# Nanobody edits against the S1 motif domain of polyribonucleotide nucleotidyltransferase

The target was the S1 motif domain of polyribonucleotide nucleotidyltransferase from Magnetococcus marinus.

Target sequence: GQVYEGKVVRITDFGAFVNILPNKDGLVHISQLANRRVQNVTDVVKEGDVVTVKVLDVDRQGRVKLTMK

Starting nanobody, numbered sequentially along the chain: QVQLQESGGGSVQAGGSLKLSCAASGRSISTFIVGWFRQAPGQDREFVATIEEDGTTNYADSVKGRFTISRDNAKNTGYLQMNSLKPEDTAVYYCAALDLSGYTASERLPYWGQGTQVTVSS

All structures and binding effects described here came from calculation rather than experiment.

Step 1. Glu52Gln/Asp54Gly was predicted to bind far more weakly than the starting design, which remained the template (the best design so far). Both acidic CDR2 residues had formed salt bridges with target Lys65, and the variant could not be placed reliably on the target. Removing the negative charge around this lysine was a plausible cause, although the edits were not tested separately.

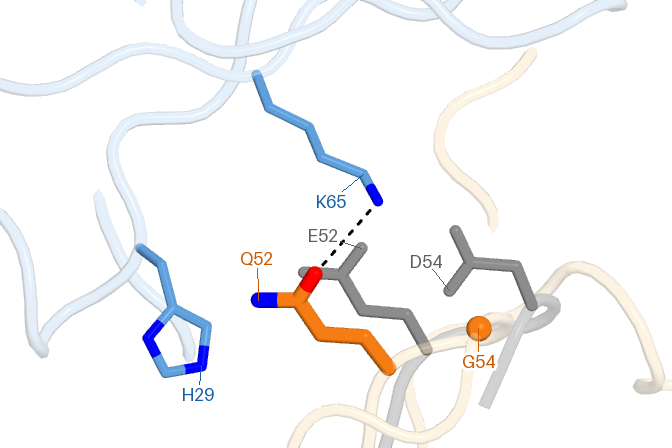
Glu52Gln/Asp54Gly near target His29 and Lys65, with old side chains in gray, new ones in orange and target residues in blue. Only one of the repeated predictions is pictured each time, with dashes for its possible hydrogen bonds; only those that persist from model to model count as bonds in the text.

Step 2. The calculation strongly disfavored Gly35Tyr/Ala96Gly, and the pair was dropped. In the template, Gly35 of CDR1 grazed target Phe14, while Ala96 of CDR3 packed against it. The variant had no dependable binding mode. A bulky tyrosine may have crowded the phenylalanine, or the loss of the alanine methyl group may have loosened the fit.

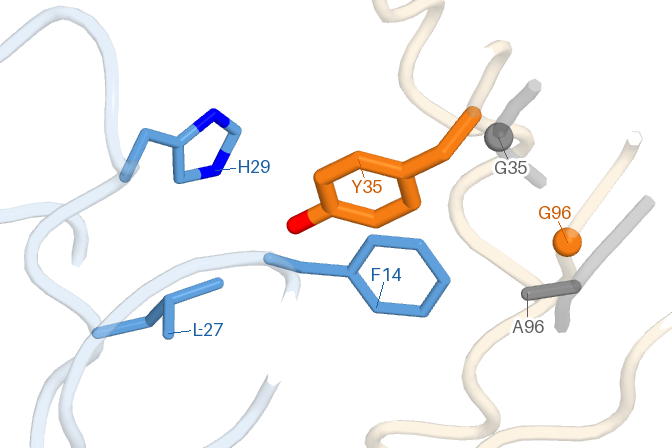
Gly35Tyr/Ala96Gly beside target Phe14, Leu27 and His29.

Step 3. Asn58Arg/Ser101Tyr came out ahead in the prediction and became the template. In CDR2, Asn58 had packed against target His29 and Ser31 and hydrogen-bonded to the serine, whereas the longer Arg58 lay against His29 and Gln32. In CDR3, Tyr101 packed against target Arg63, which the serine had only brushed. The framework also gained contacts, with Asp44 and the Arg45 backbone engaging target Gln39, and Glu46 pairing with target Arg37. Either larger side chain could have contributed.

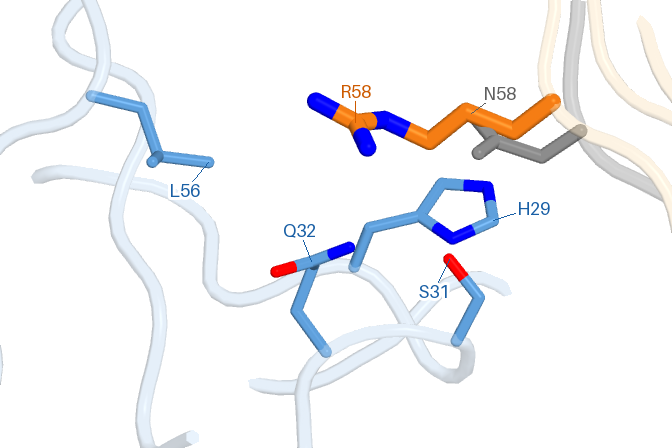
Asn58Arg with target His29, Ser31, Gln32 and Leu56.

Step 4. Glu53Asp/Arg58His ranked lower and was not kept. In CDR2, Glu53 had sat near the like-charged target Asp59, while Asp53 formed a salt bridge with target Arg63. His58 retained the contact with target His29 but no longer reached Gln32, and binder residues 44 and 45 lost their hold on target Gln39. These losses apparently outweighed the salt bridge and a new hydrogen bond from binder Tyr101 to target Gln61.

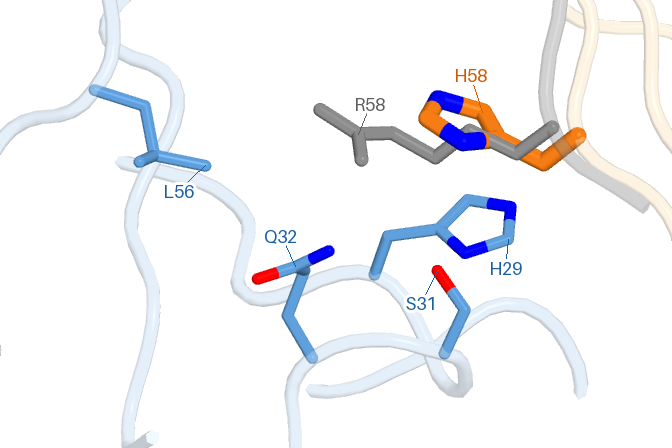
Arg58His with target His29, Ser31, Gln32 and Leu56.

Step 5. Thr104Tyr left predicted binding about the same, so the template was retained. Neither side chain at this CDR3 position made lasting contact with the target, suggesting that the added ring had nothing to engage. Binder Leu98 lost its packing against target Thr12 without evident cost.

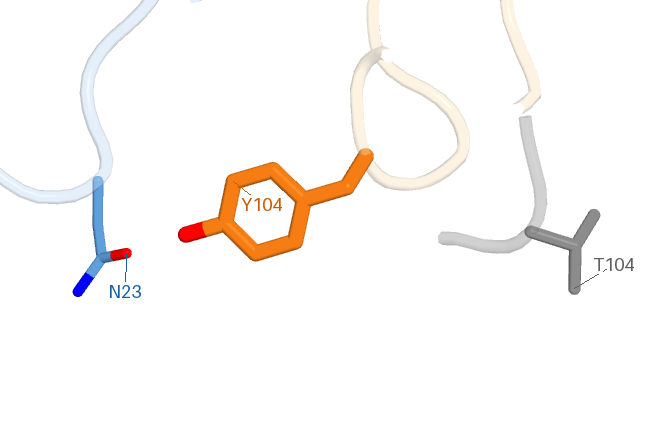
Thr104Tyr near target Asn23, with the old binder overlaid on the new pose.

Step 6. Gly35Ser fell far behind in the prediction and was discarded. The glycine had lain at the edge of target Phe14, and with serine the complex could not be modelled with confidence. Together with step 2, this suggested that position 35 had little room for any side chain, or that the nanobody needed glycine's backbone freedom there.

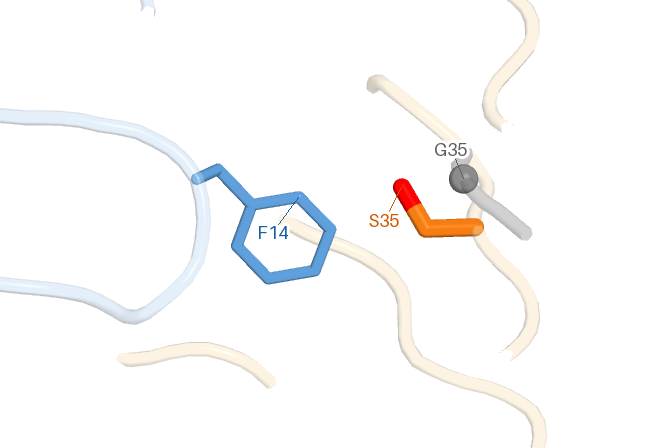
Gly35Ser beside target Phe14.

Step 7. Leu98Phe was predicted to bind much more weakly and was set aside. This CDR3 leucine had nestled against target Thr12, Phe14 and Phe17, but no convincing complex emerged for the variant. Although phenylalanine is also hydrophobic, its larger, flat ring probably fitted poorly into a space suited to a branched aliphatic side chain.

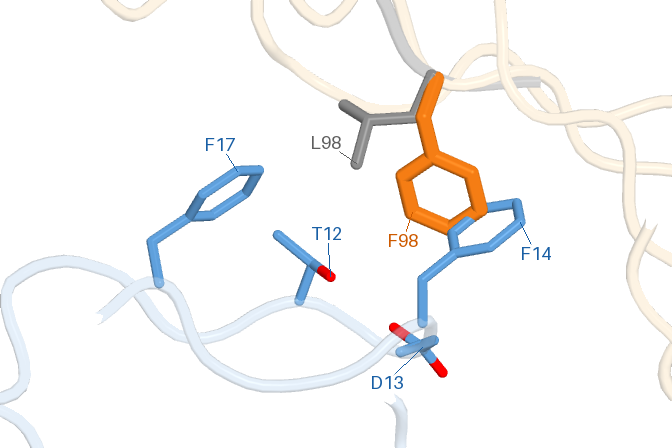
Leu98Phe among target Thr12, Asp13, Phe14 and Phe17, with the variant overlaid on the earlier design's pose.

Step 8. Tyr103Arg was favored by the calculation and was carried forward. Neither the tyrosine nor the arginine at this CDR3 position touched the target consistently, so the contacts did not explain the gain. An indirect effect on loop shape or overall charge was possible.

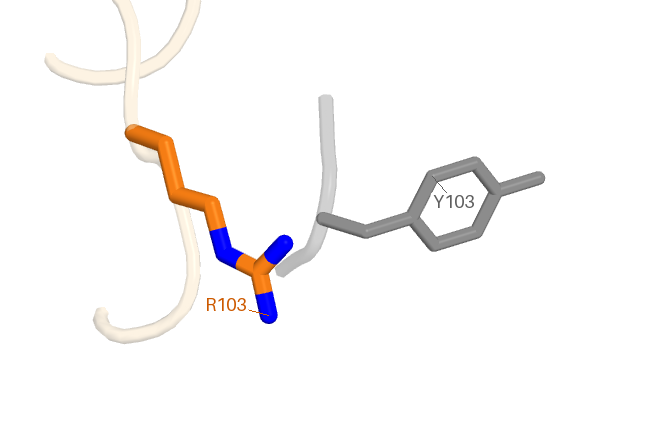
Tyr103Arg, with the old binder overlaid on the new pose and no target residue close enough to be drawn.

Step 9. Thr56Lys/Tyr101Glu ranked about level with the template and was not adopted. Thr56 in CDR2 had hydrogen-bonded to target Lys65, whereas Lys56 found no stable partner. Glu101 gave up the tyrosine's hydrogen bond and packing with target Gln61, but stayed against target Arg63 and formed a salt bridge with it. That pairing may have offset the losses, which also included the packing of binder Leu109 against target Arg10.

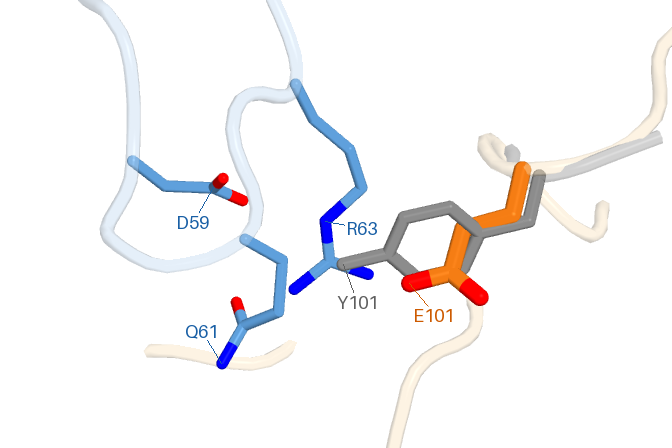
Tyr101Glu with target Asp59, Gln61 and Arg63.

Step 10. With Arg58Asn, a return to the starting residue, predicted binding was far weaker, and the arginine stayed. Asparagine recovered its hydrogen bond to target Ser31 and still touched His29, but lost Gln32. This single edit showed that Arg58 mattered in the current template. Its reach across target His29 to Gln32 seemed to be worth more than the short polar contact.

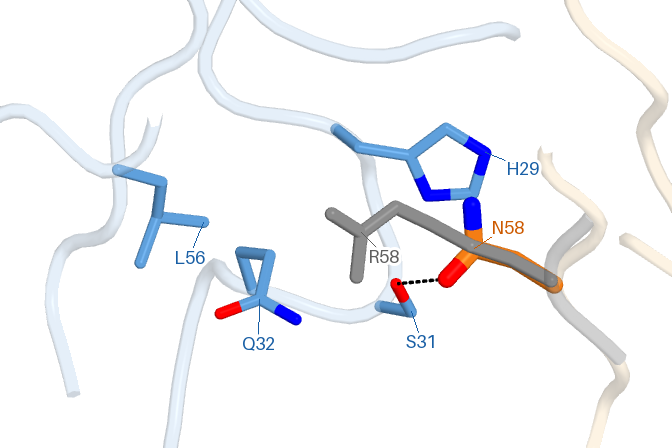
Arg58Asn with target His29, Ser31, Gln32 and Leu56.

Step 11. Glu53Asp/Arg58His, now applied to the template containing Arg103, ranked much lower and was again dropped. Asp53 kept the salt bridge that Glu53 made with target Arg63 in this template, but not its packing. His58 once more touched target His29 without reaching Gln32. The result agreed with step 10 on the value of arginine, though a share for Asp53 could not be excluded.

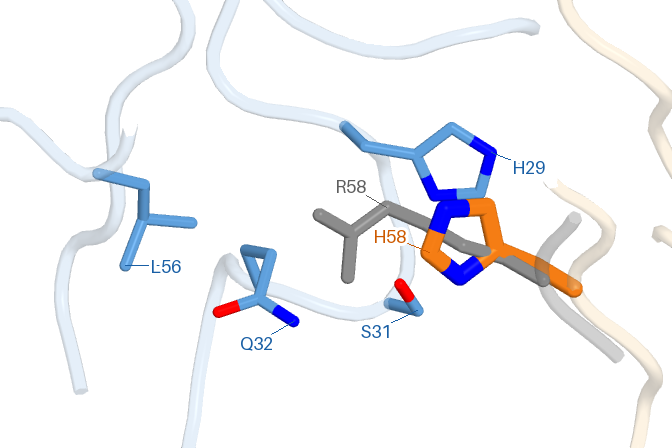
Arg58His in the Arg103 template, with target His29, Ser31, Gln32 and Leu56.

Step 12. Glu53Gln was predicted to bind more tightly and entered the template. The glutamate had packed and paired with target Arg63, but had also lain close to target Asp59. The neutral glutamine gave up these interactions and only skimmed target Gln61. Relief of repulsion from the aspartate was therefore a likely explanation, even at the price of a salt bridge.

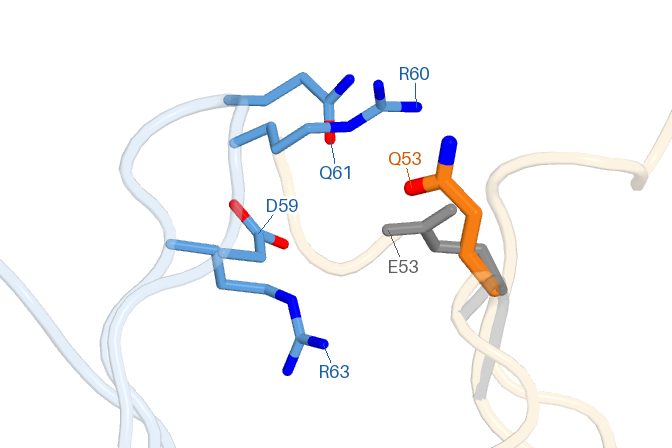
Glu53Gln with target Asp59, Arg60, Gln61 and Arg63.

Step 13. Arg108Tyr/Pro110Glu was heavily disfavored by the calculation, leaving the template unchanged. In CDR3, Arg108 had packed against target Arg10, Phe17 and Asp25 and formed a salt bridge with the aspartate. Tyr108 kept Phe17 and made a backbone hydrogen bond to Arg10, but lost Asp25. Glu110 retained the proline's contact with target Phe14 but not with Thr12. Binder Tyr101 also lost its hydrogen bonds to target Asp59 and Gln61, and new backbone bonds from binder Thr31 and Ala105 evidently did not compensate.

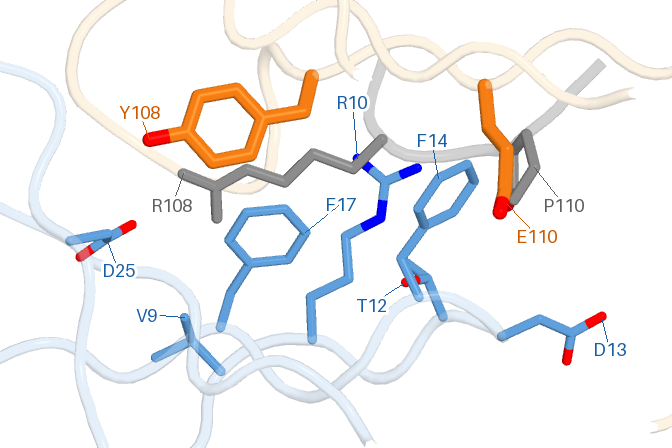
Arg108Tyr/Pro110Glu with target Arg10, Thr12, Phe14, Phe17 and Asp25.

Step 14. Gln53Asn ranked higher and was taken into the template. The glutamine had made glancing contact with target Gln61, and the asparagine made similarly light contact with target Asp59. The shorter amide kept the position neutral and may have been easier to accommodate, but the contacts gave no clear reason for the gain.

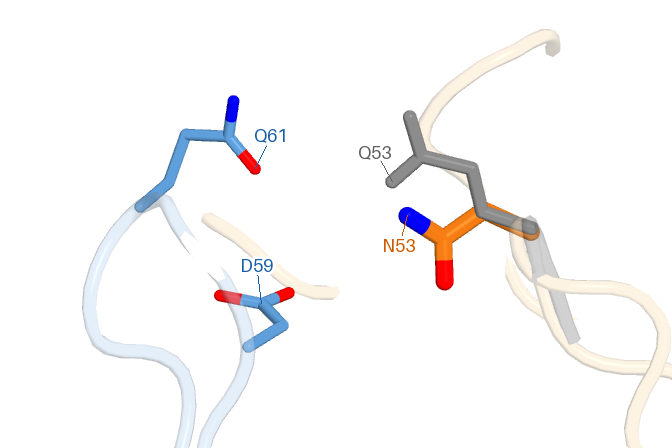
Gln53Asn with target Asp59 and Gln61.

Step 15. Leu109Trp came out far behind in the prediction and was not retained. The CDR3 leucine had been only marginally in contact with target Arg10, and the variant yielded no trustworthy pose. The large indole may have collided with the target or disturbed the loop that carried binder Arg108.

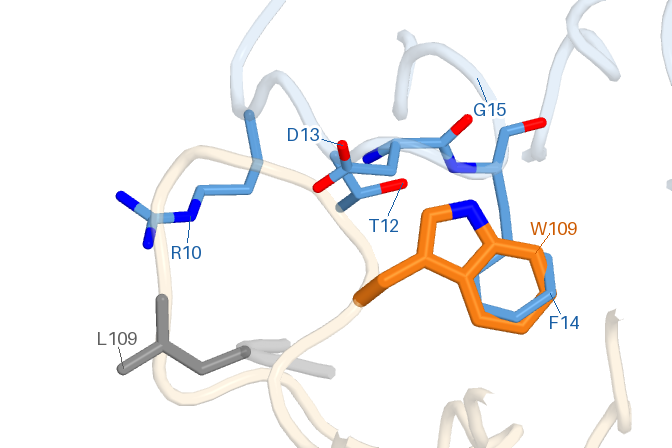
Leu109Trp near target Arg10, Thr12, Asp13 and Phe14, with the variant overlaid on the earlier design's pose.

Step 16. Retested with Asn53 in place, Arg108Tyr/Pro110Glu was predicted to bind far more weakly and was discarded. Tyr108 packed only against target Phe17, giving up the Arg10 contact and the Asp25 salt bridge, while Glu110 lay against target Phe14 as the proline had. In CDR2, Glu52 lost its pairing with target Arg63, and Thr56 its hydrogen bond to target Lys65. Loss of the Asp25 salt bridge was common to both tests of this pair.

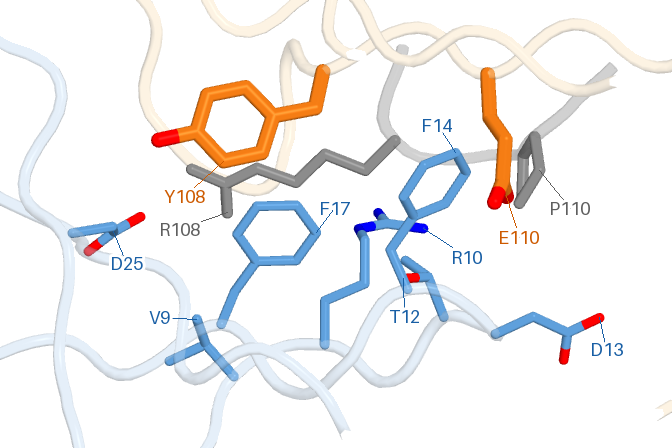
Arg108Tyr/Pro110Glu in the Asn53 template, with target Arg10, Phe14, Phe17 and Asp25.

Step 17. Ile33Glu ranked far below the template and went no further. The CDR1 isoleucine had packed against target Phe14, and the glutamate kept that contact while adding a hydrogen bond to target His29. Partly burying a charge beside the aromatic ring probably cost more than the bond returned. Binder residues 44 and 45 also lost target Gln39, and binder Thr56 lost target Lys65.

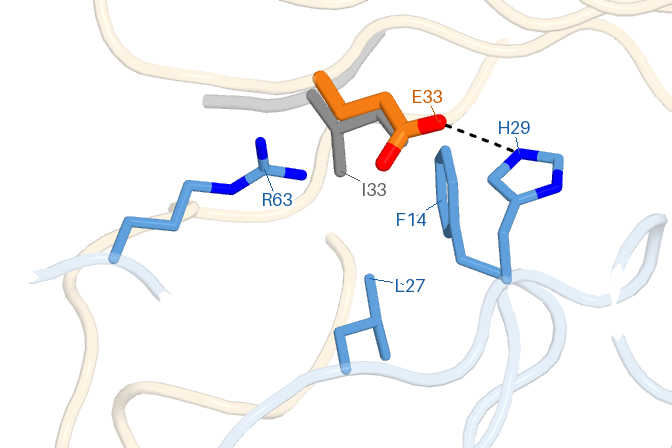
Ile33Glu with target Phe14, Leu27, His29 and Arg63.

Step 18. The calculation placed Val34Gly/Asn53Gln far behind, and neither edit was kept. Position 34 in CDR1 had only slight contact with target Phe14 as either residue. Gln53 traded the asparagine's light touch on target Asp59 for a hydrogen bond to target Gln61, while binder Glu52 lost its salt bridge with target Arg63. Glutamine had already ranked below asparagine in step 14, and removing the valine may additionally have weakened the nanobody's internal packing.

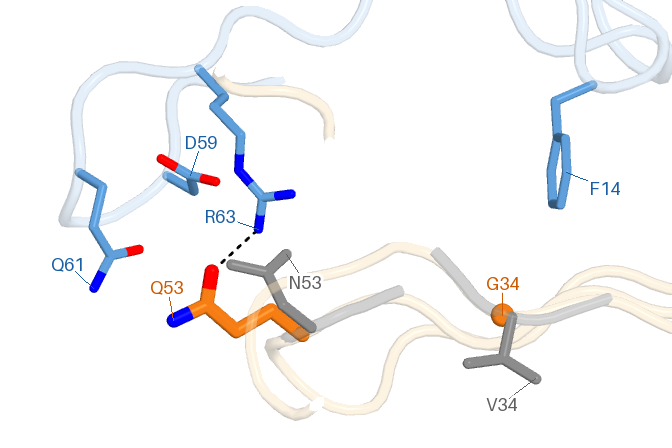
Val34Gly/Asn53Gln with target Phe14, Asp59, Gln61 and Arg63.

Step 19. Pro110Glu alone made little difference to predicted binding, and the proline was retained. The glutamate kept the contact with target Phe14, packed against target Asp13 and hydrogen-bonded to its backbone, but also brought like charges together. Other gains and losses around target Arg10, Phe17 and Arg63 appeared to balance. This pointed to Arg108Tyr as the main liability in steps 13 and 16, although that edit was never tested alone.

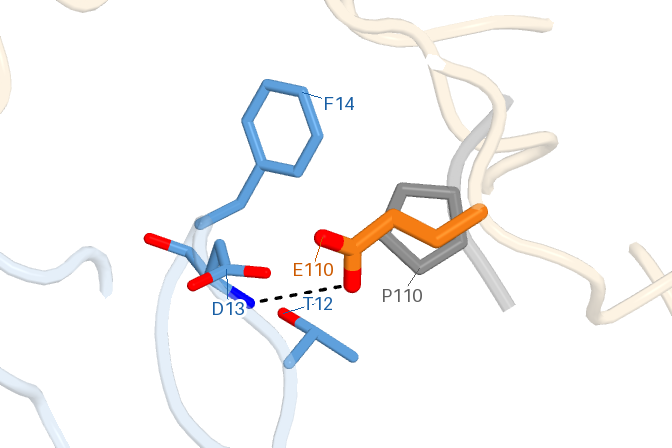
Pro110Glu with target Thr12, Asp13 and Phe14.

The best design was the template from step 14, which differed from the start by Glu53Asn/Asn58Arg/Ser101Tyr/Tyr103Arg. It was predicted to bind far more tightly than the starting nanobody, and its interface was modelled with confidence.

Final sequence: QVQLQESGGGSVQAGGSLKLSCAASGRSISTFIVGWFRQAPGQDREFVATIENDGTTRYADSVKGRFTISRDNAKNTGYLQMNSLKPEDTAVYYCAALDLYGRTASERLPYWGQGTQVTVSS

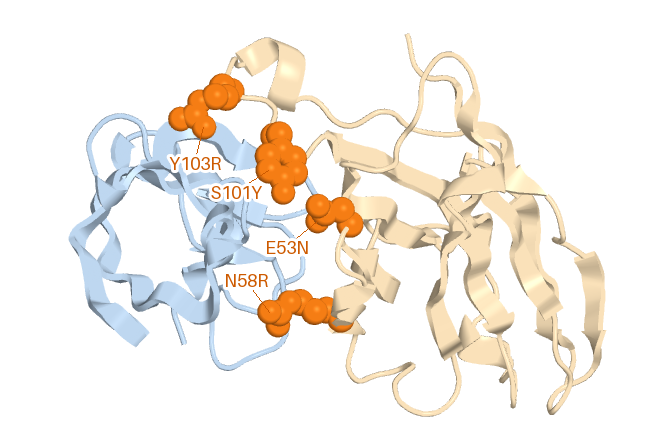
The final complex, with the target in pale blue, the binder in pale orange and the side chains that differ from the start as orange spheres.

Overall, the predictions favored a close, largely nonpolar fit around target Phe14, supplied by binder Ile33, Phe37, Thr50, Ala96, Leu98 and Pro110, with glycine kept at position 35. Leu98 also covered target Thr12 and Phe17. Around this center, the preferred design matched the target's charges: binder Arg108 paired with target Asp25, and the acidic binder residues 52 and 54 with target Lys65. The framework added Arg45 against target Asp13, Glu46 against target Arg37 and Phe47 against target His29, Ile30 and Ser31.

The calculation also favored a long arginine at binder position 58, spanning target His29 and Gln32, and a short neutral amide at 53, beside target Asp59. Tyr101 engaged target Asp59, Gln61 and Arg63, though it was never assessed alone, and Arg103 helped without any steady contact. The predictions argued against added bulk at binder positions 35, 98 and 109, and against an acid at 33 or 53. Paired edits that removed the acids at 52 and 54, the valine at 34 or the arginine at 108 were also disfavored. A new hydrogen bond or salt bridge did not by itself ensure tighter predicted binding.